# Nanobody variants against the bS18 alanine N-acetyltransferase

A tryptophan on a β-strand stands out at this site on the bacterial [ribosomal protein bS18]-alanine N-acetyltransferase, amid a mixture of aromatic, aliphatic and charged side chains. The binder is a nanobody (VHH). All structures and binding outcomes here come from computational prediction, and none is measured.

Target sequence: MEAGDIDEVLEIERESFPKPWTRPMFEGELKNPVAFSYTLTLRPREGVVEIGGYCVLWVVHGEGHILNIAVNPKYRGKGVATRLLSLMLALMKRNMVYEVFLEVRVSNEVARGLYRKFGFRESFVRKNYYGDEDAIVMVLDL

Starting nanobody: DVQLQESGGGLVQAGGSLRLSCAASGSVTFDYNTGWWRQAPGKEREFVARILTEEDTKLADSVKGRFTISIDSAENTLALQMNRLKPEDTAVYYCFALHRRGYWGQGTQVTVSS

This is the structural model for those sequences.
Amino acid sequence: MEAGDIDEVLEIERESFPKPWTRPMFEGELKNPVAFSYTLTLRPREGVVEIGGYCVLWVVHGEGHILNIAVNPKYRGKGVATRLLSLMLALMKRNMVYEVFLEVRVSNEVARGLYRKFGFRESFVRKNYYGDEDAIVMVLDL
Amino acid sequence: DVQLQESGGGLVQAGGSLRLSCAASGSVTFDYNTGWWRQAPGKEREFVARILTEEDTKLADSVKGRFTISIDSAENTLALQMNRLKPEDTAVYYCFALHRRGYWGQGTQVTVSS
């Protein structure tokens, strides 16, 4: 992810989450030495390049943290989330990560189901994490 | 917006102690996945210590037994107690917190003289 991607990322972000990340949040992670921010770009036709999805993750002393992952609404139902998650986990393995953490809204059954298919287990609840909802912390051992 | 601010750095002789503190402005509470990294001149930033939950803490091998990480709930601060300091501990120390996104402090200099 480059600074020039953020306008398109913010459009996807605002359509994807009830409380979207802001521009300063994305810009902050681009400067963060432990953060990896990626876009998955797609070519639906010749000469057209679009962001299909994006992610932000931290690698901290053998622990990986998925902070944000989103799919462009135009490309939902086409395996983009699965591709992004597979790429993130491969990156984390190359960086000697042995345990991966994420937070997800309790109500987000689709994302929770996807994470379980990858082997994430539900660990504990972080109360009022989103301000309007609890988070489930999910963990994957690599 | 949230800002993290470190304090307690300075110059200390080898074998001495320092206590670093990190305070947060805004809505961040130090309760989950928070900790300390450091960066020595000409080196990459390296892990020092973190608290995942109050019962799950981790320290780098190089500081284990010498450093203690804690949360002061009354003050909403993260602390790093550094004992038996060595010249190798000389670095800028950064606090971090994970709360929907990652936050880093500005850093505080620790210099350990022989």
């Amino acid at each position: 992810m480059e600074a020039g991607d953020i306008d398109e990322v913010l459009e996807i972000e605002r359509e994807s989450f009830p409380k979207p990340w802001t521009r300063p949040m994305f810009e902050g992670e681009l400067k963060n030495p432990v953060a990896f921010s990626y876009t998955l770009t797609l070519r639906p036709r010749e000469g057209v390049v679009e962001i299909g999805g994006y992610c932000v993750l931290w690698v901290v002393h053998g622990e990986g943290h998925i902070l944000n992952i989103a799919v462009n609404p135009k490309y939902r139902g086409k395996g983009v989330a699965t591709r992004l998650l597979s790429l993130m986990l491969a990156l984390m393995k190359r960086n000697m990560v042995y345990e991966v953490f994420l937070e997800v809204r309790v109500s987000n059954e689709v994302a929770r189901g996807l994470y379980r298919k990858f082997g994430f287990r539900e660990s504990f609840v972080r109360k009022n994490y989103y301000g309007d909802e609890d988070a489930i912390v999910m963990v994957l051992d690599l | 917006d949230v800002q993290l601010q470190e304090s307690g750095g300075g110059l200390v002789q080898a074998g001495g102690s320092l206590r670093l503190s990190c305070a947060a402005s805004g809505s961040v509470t130090f309760d989950y996945n928070t900790g300390w990294w450091r960066q020595a001149p000409g080196k990459e930033r390296e892990f020092v210590a973190r608290i995942l939950t109050e019962e799950d803490t981790k320290l780098a091998d190089s500081v284990k037994g010498r450093f203690t990480i804690s949360i002061d709930s009354a003050e909403n601060t993260l602390a790093l107690q550094m004992n038996r300091l060595k010249p190798e501990d000389t670095a800028v120390y950064y606090c971090f917190a994970l709360h929907r996104r990652g936050y880093w402090g500005q850093g505080t200099q620790v210099t350990v003289s022989s």

Numbering is sequential along each chain, with no antibody scheme applied. In the starting model, the target's strand tryptophan, Trp58, meets the binder's Phe96, while binder Arg50 and Lys58 pair with target Glu63. Each variant is built on, and compared with, the best design so far: the incumbent.

## N33L and R101P

The first variant gives a predicted gain. In CDR1, Asn33 hydrogen-bonds to the target's His65, whereas Leu33 packs against it and reaches target Phe101. In CDR3, Pro101 keeps arginine's contacts with target Trp21 and Met25, and binder Arg100 picks up target Tyr130. Proline may stiffen the loop, but neither mutation can be credited alone. Both enter the incumbent.

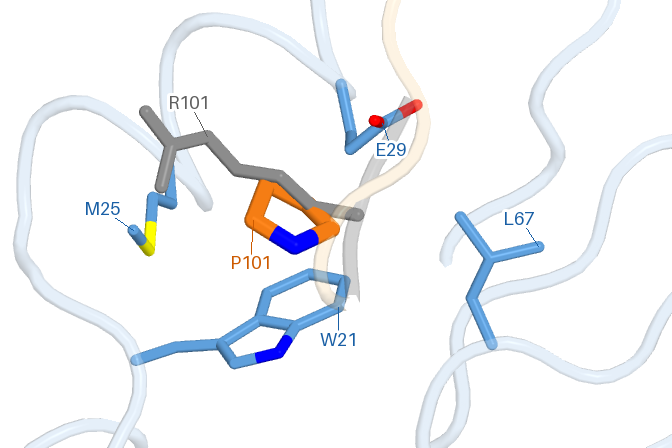
R101P near target Trp21, Met25 and Glu29, with the old side chain gray, the new one orange and target residues blue. These views use one predicted model apiece and draw its polar contacts as dashes; only those that persist from model to model count as bonds in the text.

## L33I and G102F

The modelled interface deteriorates sharply, and both mutations are dropped. The model cannot place this variant reliably, so its contacts are unknown. In the incumbent, CDR3 Gly102 just grazes the target's Glu29, Trp58 and Leu67. A phenyl ring may not fit there, although β-branching at binder position 33 could also contribute.

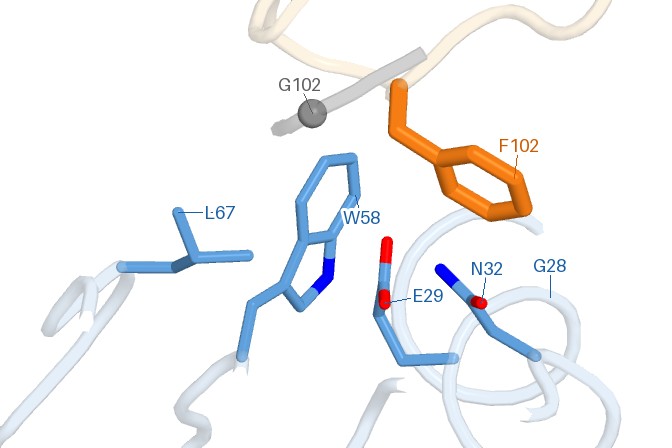
G102F beside target Glu29, Trp58 and Leu67.

## Y32V and H99D

The prediction is essentially unchanged, so the incumbent stays. CDR1 Val32 loses tyrosine's contacts with target His65 and Glu103, but keeps Phe124 and Arg126 and adds a backbone hydrogen bond to the latter. In CDR3, Asp99 forms a salt bridge with that same arginine, which His99 only brushes. The new polar bonds may offset the lost ring.

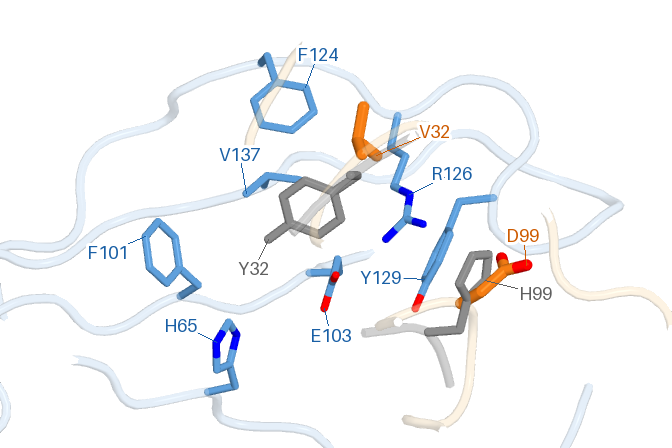
Y32V and H99D among target His65, Glu103, Phe124 and Arg126.

## L33Q and F96Y

This pair is predicted to be about neutral and is not kept. Gln33 trades leucine's packing for a hydrogen bond to the target's His65, and CDR3 Tyr96 rests on target Trp58 as phenylalanine does. The histidine seems to accept either a polar or a nonpolar partner.

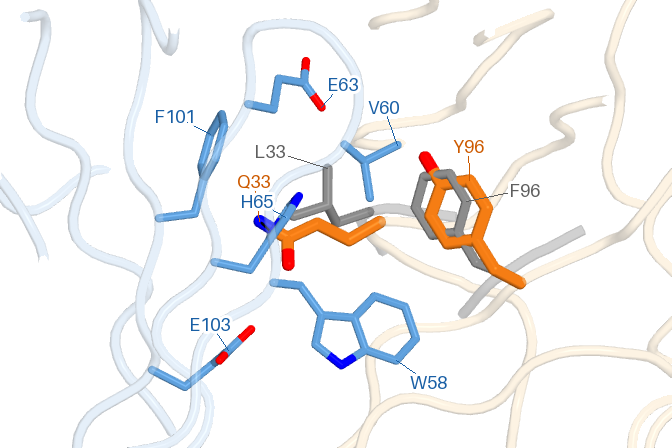
L33Q and F96Y with target Trp58, His65 and Phe101.

## R100G and G102A

A large predicted loss follows, and the incumbent stands. Gly100 keeps a backbone hydrogen bond to target Tyr129, but loses arginine's packing on Tyr129 and Tyr130 and its bond to the Lys19 backbone. Ala102 presses on target Trp58, while framework Arg45 and Trp104 lose packing on target Pro33 and Asn32, respectively. Even a methyl at 102 may displace the nearby framework, though the two mutations are not separated here.

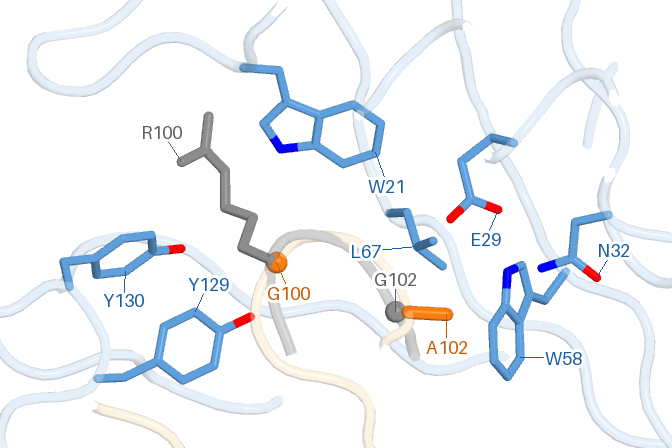
R100G and G102A near target Trp58, Tyr129 and Tyr130.

## T53F and L98I

The modelled interface improves. In CDR2, Thr53 touches only the target's Phe124, whereas Phe53 spans target Phe101, Phe124 and Val137, a hydrophobic patch that plausibly suits a ring. Binder Tyr32 gives up its own contact with Phe124. In CDR3, Ile98 retains target Trp58 and His65 and adds Leu67, but loses a backbone hydrogen bond to Arg126. Both mutations are carried forward.

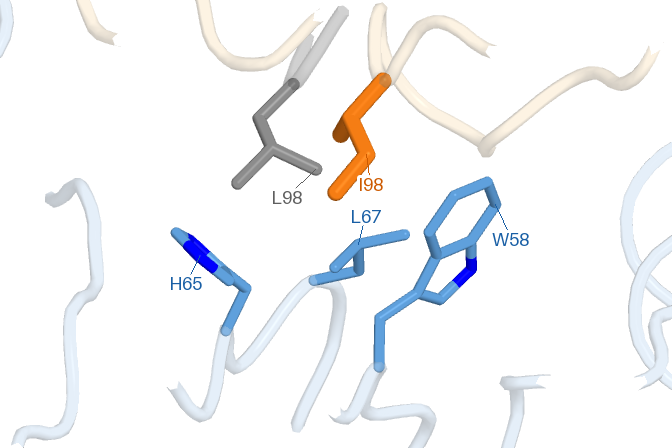
L98I against target Trp58, His65 and Leu67.

## E54G and E55S

These CDR2 mutations bring a predicted gain and join the incumbent. Neither position touches the target steadily before or after, so contacts do not explain the result. Removing two negative charges, or freeing the backbone next to binder Phe53, might help indirectly.

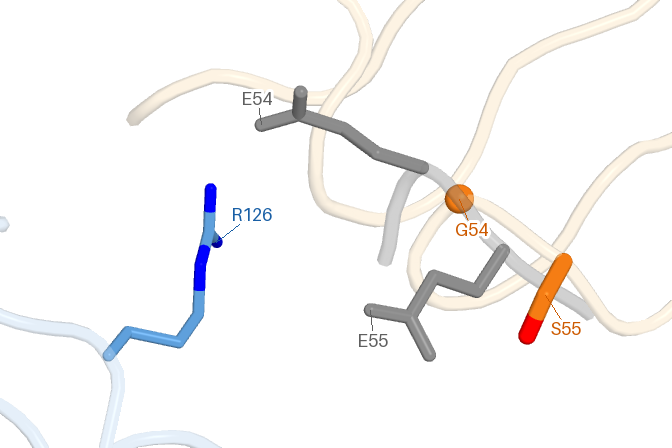
E54G and E55S, shown with target Arg126.

## F53S and F96W

The outcome is a predicted loss, and neither mutation is retained. Ser53 holds only target Phe124, leaving Phe101 and Val137, while the bulkier Trp96 still lies on target Trp58. The pose shifts, and binder Tyr32 moves off target His65 and Glu103 onto Phe124. Either the vacated patch or crowding at 96 could drive the rearrangement.

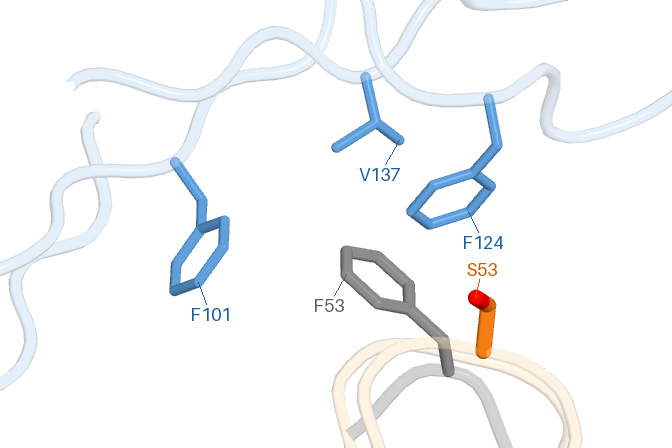
F53S beside target Phe101, Phe124 and Val137.

## F53L and H99L

The modelled interface deteriorates greatly, leaving the incumbent in place. Like serine, Leu53 reaches only target Phe124, suggesting that hydrophobicity alone cannot replace the ring's reach. Leu99 finds no lasting partner, whereas histidine lightly touches target Tyr129. Framework Trp37 also loses target Val60. Either mutation could account for the size of the loss.

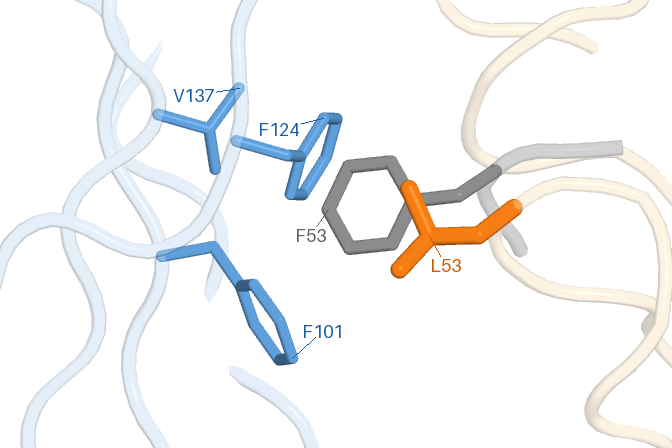
F53L with target Phe101, Phe124 and Val137.

## I98L and R100G

There is no appreciable predicted change, and the incumbent is kept. Leu98 contacts the same target residues as isoleucine: Trp58, His65 and Leu67. Gly100 gives up the packing on target Tyr129 and Tyr130, apparently at little cost. That points toward G102A as the source of the earlier loss with R100G, although the background has since changed.

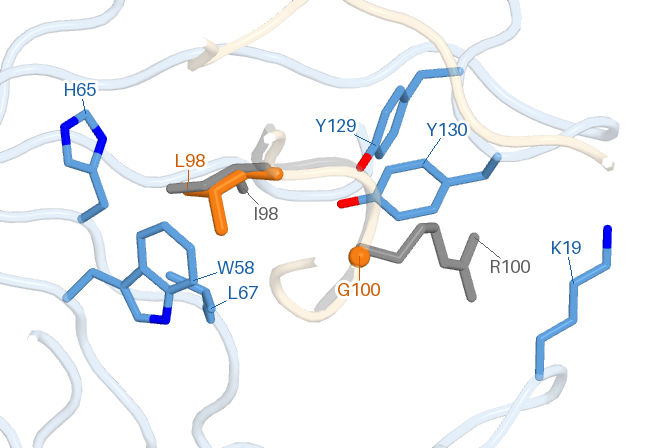
I98L and R100G near target Trp58, His65, Tyr129 and Tyr130.

## I98L and H99F

This variant is rejected with a large predicted loss. Phe99 packs on the target's Tyr129, while Leu98 keeps target His65 and Leu67 but slips off Trp58. Since the previous variant tolerates I98L, suspicion falls on the phenylalanine, which may pull CDR3 out of position.

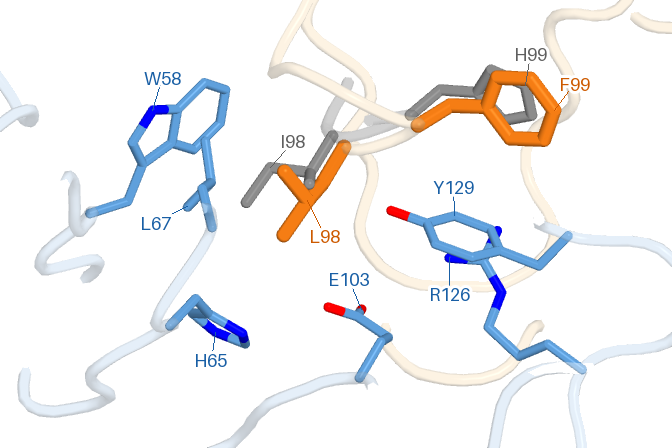
I98L and H99F among target Trp58, His65, Leu67 and Tyr129.

## L52V and P101L

Again the modelled interface deteriorates markedly, and the pair is discarded. CDR2 Val52 keeps target Phe101 and adds Glu63, and binder Leu101 meets target Trp21 and Met25 as proline does. However, binder Lys58 loses its salt bridge to target Glu63 and its hydrogen bond to target Tyr98, which binder Arg50 now bonds instead. The disturbed polar network or a looser CDR3 may be responsible.

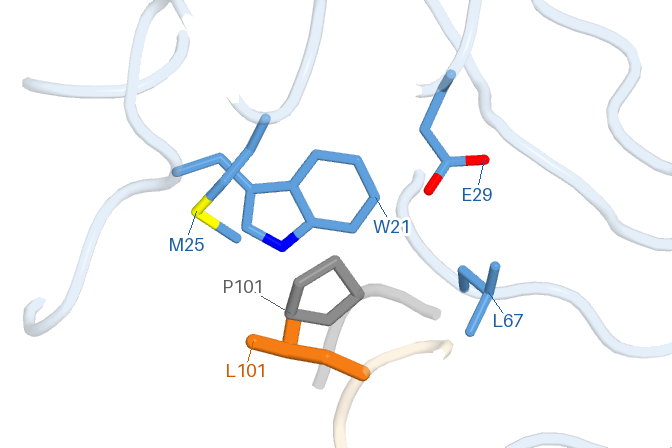
P101L beside target Trp21, Met25 and Glu29.

## L33R and F53W

A large predicted loss rules out this pair. Leu33, which in the incumbent packs on target Val60 and His65, gives way to an arginine that hydrogen-bonds to His65 and lies on target Phe101. Trp53 keeps target Phe124 and Val137 but loses Phe101, and binder Tyr32 lets go of His65. The two larger side chains may compete for limited room.

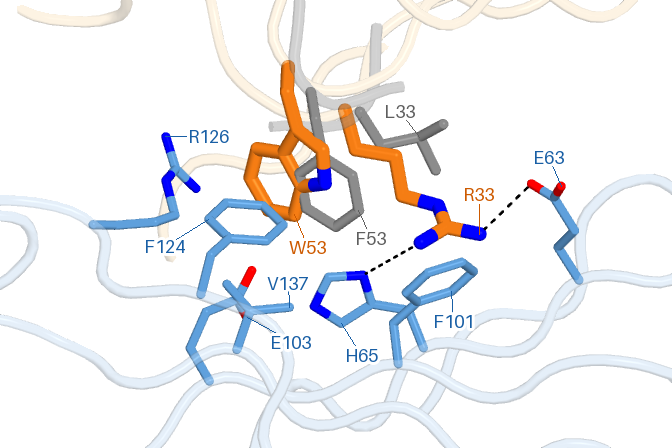
F53W and L33R around target His65, Phe101, Phe124 and Val137.

## R50Y and I98L

The modelled interface deteriorates steeply, so the incumbent holds. Leu98 preserves isoleucine's contacts. In CDR2, Tyr50 packs on target His61 and hydrogen-bonds to target Glu63 and Tyr98, but Arg50's salt bridge disappears, as do binder Lys58's bonds to Glu63 and Tyr98. Neutral hydrogen bonds appear to be a poor substitute for charge pairing at this glutamate.

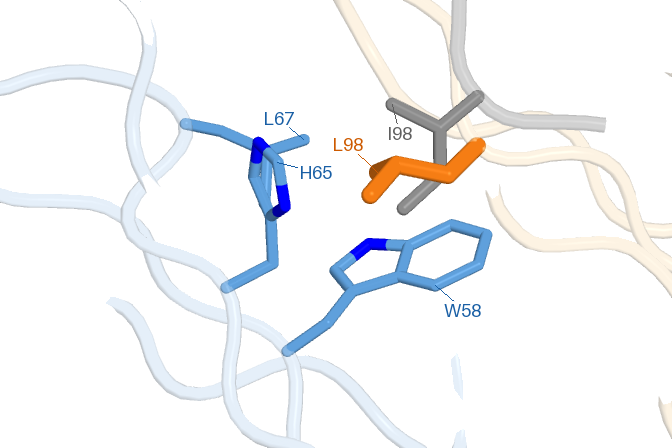
I98L alongside target Trp58, His65 and Leu67.

## H99M and P101E

These CDR3 mutations produce a predicted loss and are not adopted. Met99 makes a backbone hydrogen bond to target Tyr129, and Glu101 maintains proline's packing on target Trp21 and Met25. Nearby, binder Arg100 leaves Tyr129 and picks up target Lys19, and binder Ile98 loses target His65. The loop may settle differently without proline, or the new carboxylate may be unwelcome near target Glu29.

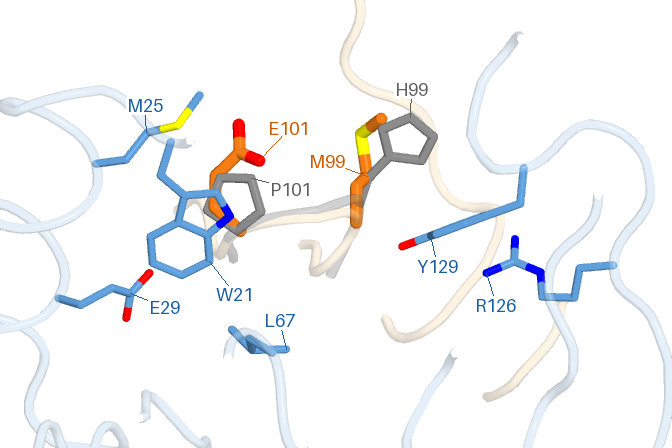
P101E and H99M near target Trp21, Met25, Glu29 and Tyr129.

## The final incumbent

The best design carries N33L, T53F, E54G, E55S, L98I and R101P. It shows a large predicted gain over the start, and its interface is modelled with confidence.

Final nanobody: DVQLQESGGGLVQAGGSLRLSCAASGSVTFDYLTGWWRQAPGKEREFVARILFGSDTKLADSVKGRFTISIDSAENTLALQMNRLKPEDTAVYYCFAIHRPGYWGQGTQVTVSS

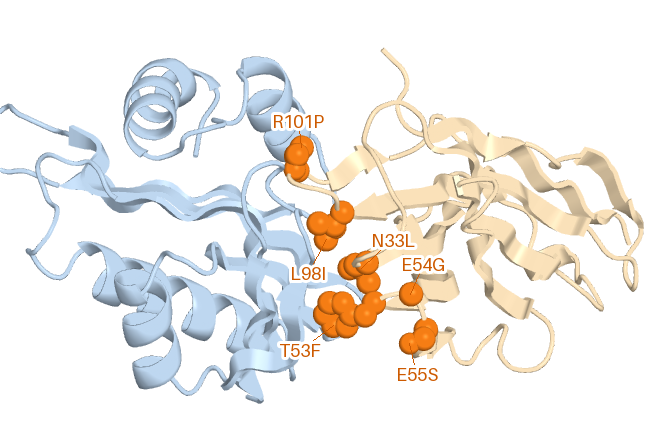
The whole final complex, with the target pale blue, the binder pale orange and side chains that differ from the start as orange spheres.

## What this target wants from a binder

Because the mutations come in pairs, single-position preferences remain inferences. The predictions favor phenylalanine at binder position 53, covering target Phe101, Phe124 and Val137; variants with smaller or larger side chains there lose ground. They also favor keeping positive charges at binder 50 and 58, paired with target Glu63, and the small, neutral Gly54 and Ser55 in place of two glutamates.

Around target Trp58, His65 and Leu67, the models favor phenylalanine or tyrosine at binder 96, isoleucine or leucine at 98, and leucine or glutamine at 33. Pro101 is the preferred partner for target Trp21 and Met25. Framework Trp37, Arg45, Phe47 and Trp104 add packing on the target's 32–34 loop and around Val60, while binder Asp31 pairs with target Arg126, though none of these is varied. Binder positions 32 and 100 appear more forgiving.

The predictions argue against any side chain at binder 102, a hydrophobic replacement for His99, extra bulk at 33 and 53 together, and changes that break the salt bridges to target Glu63.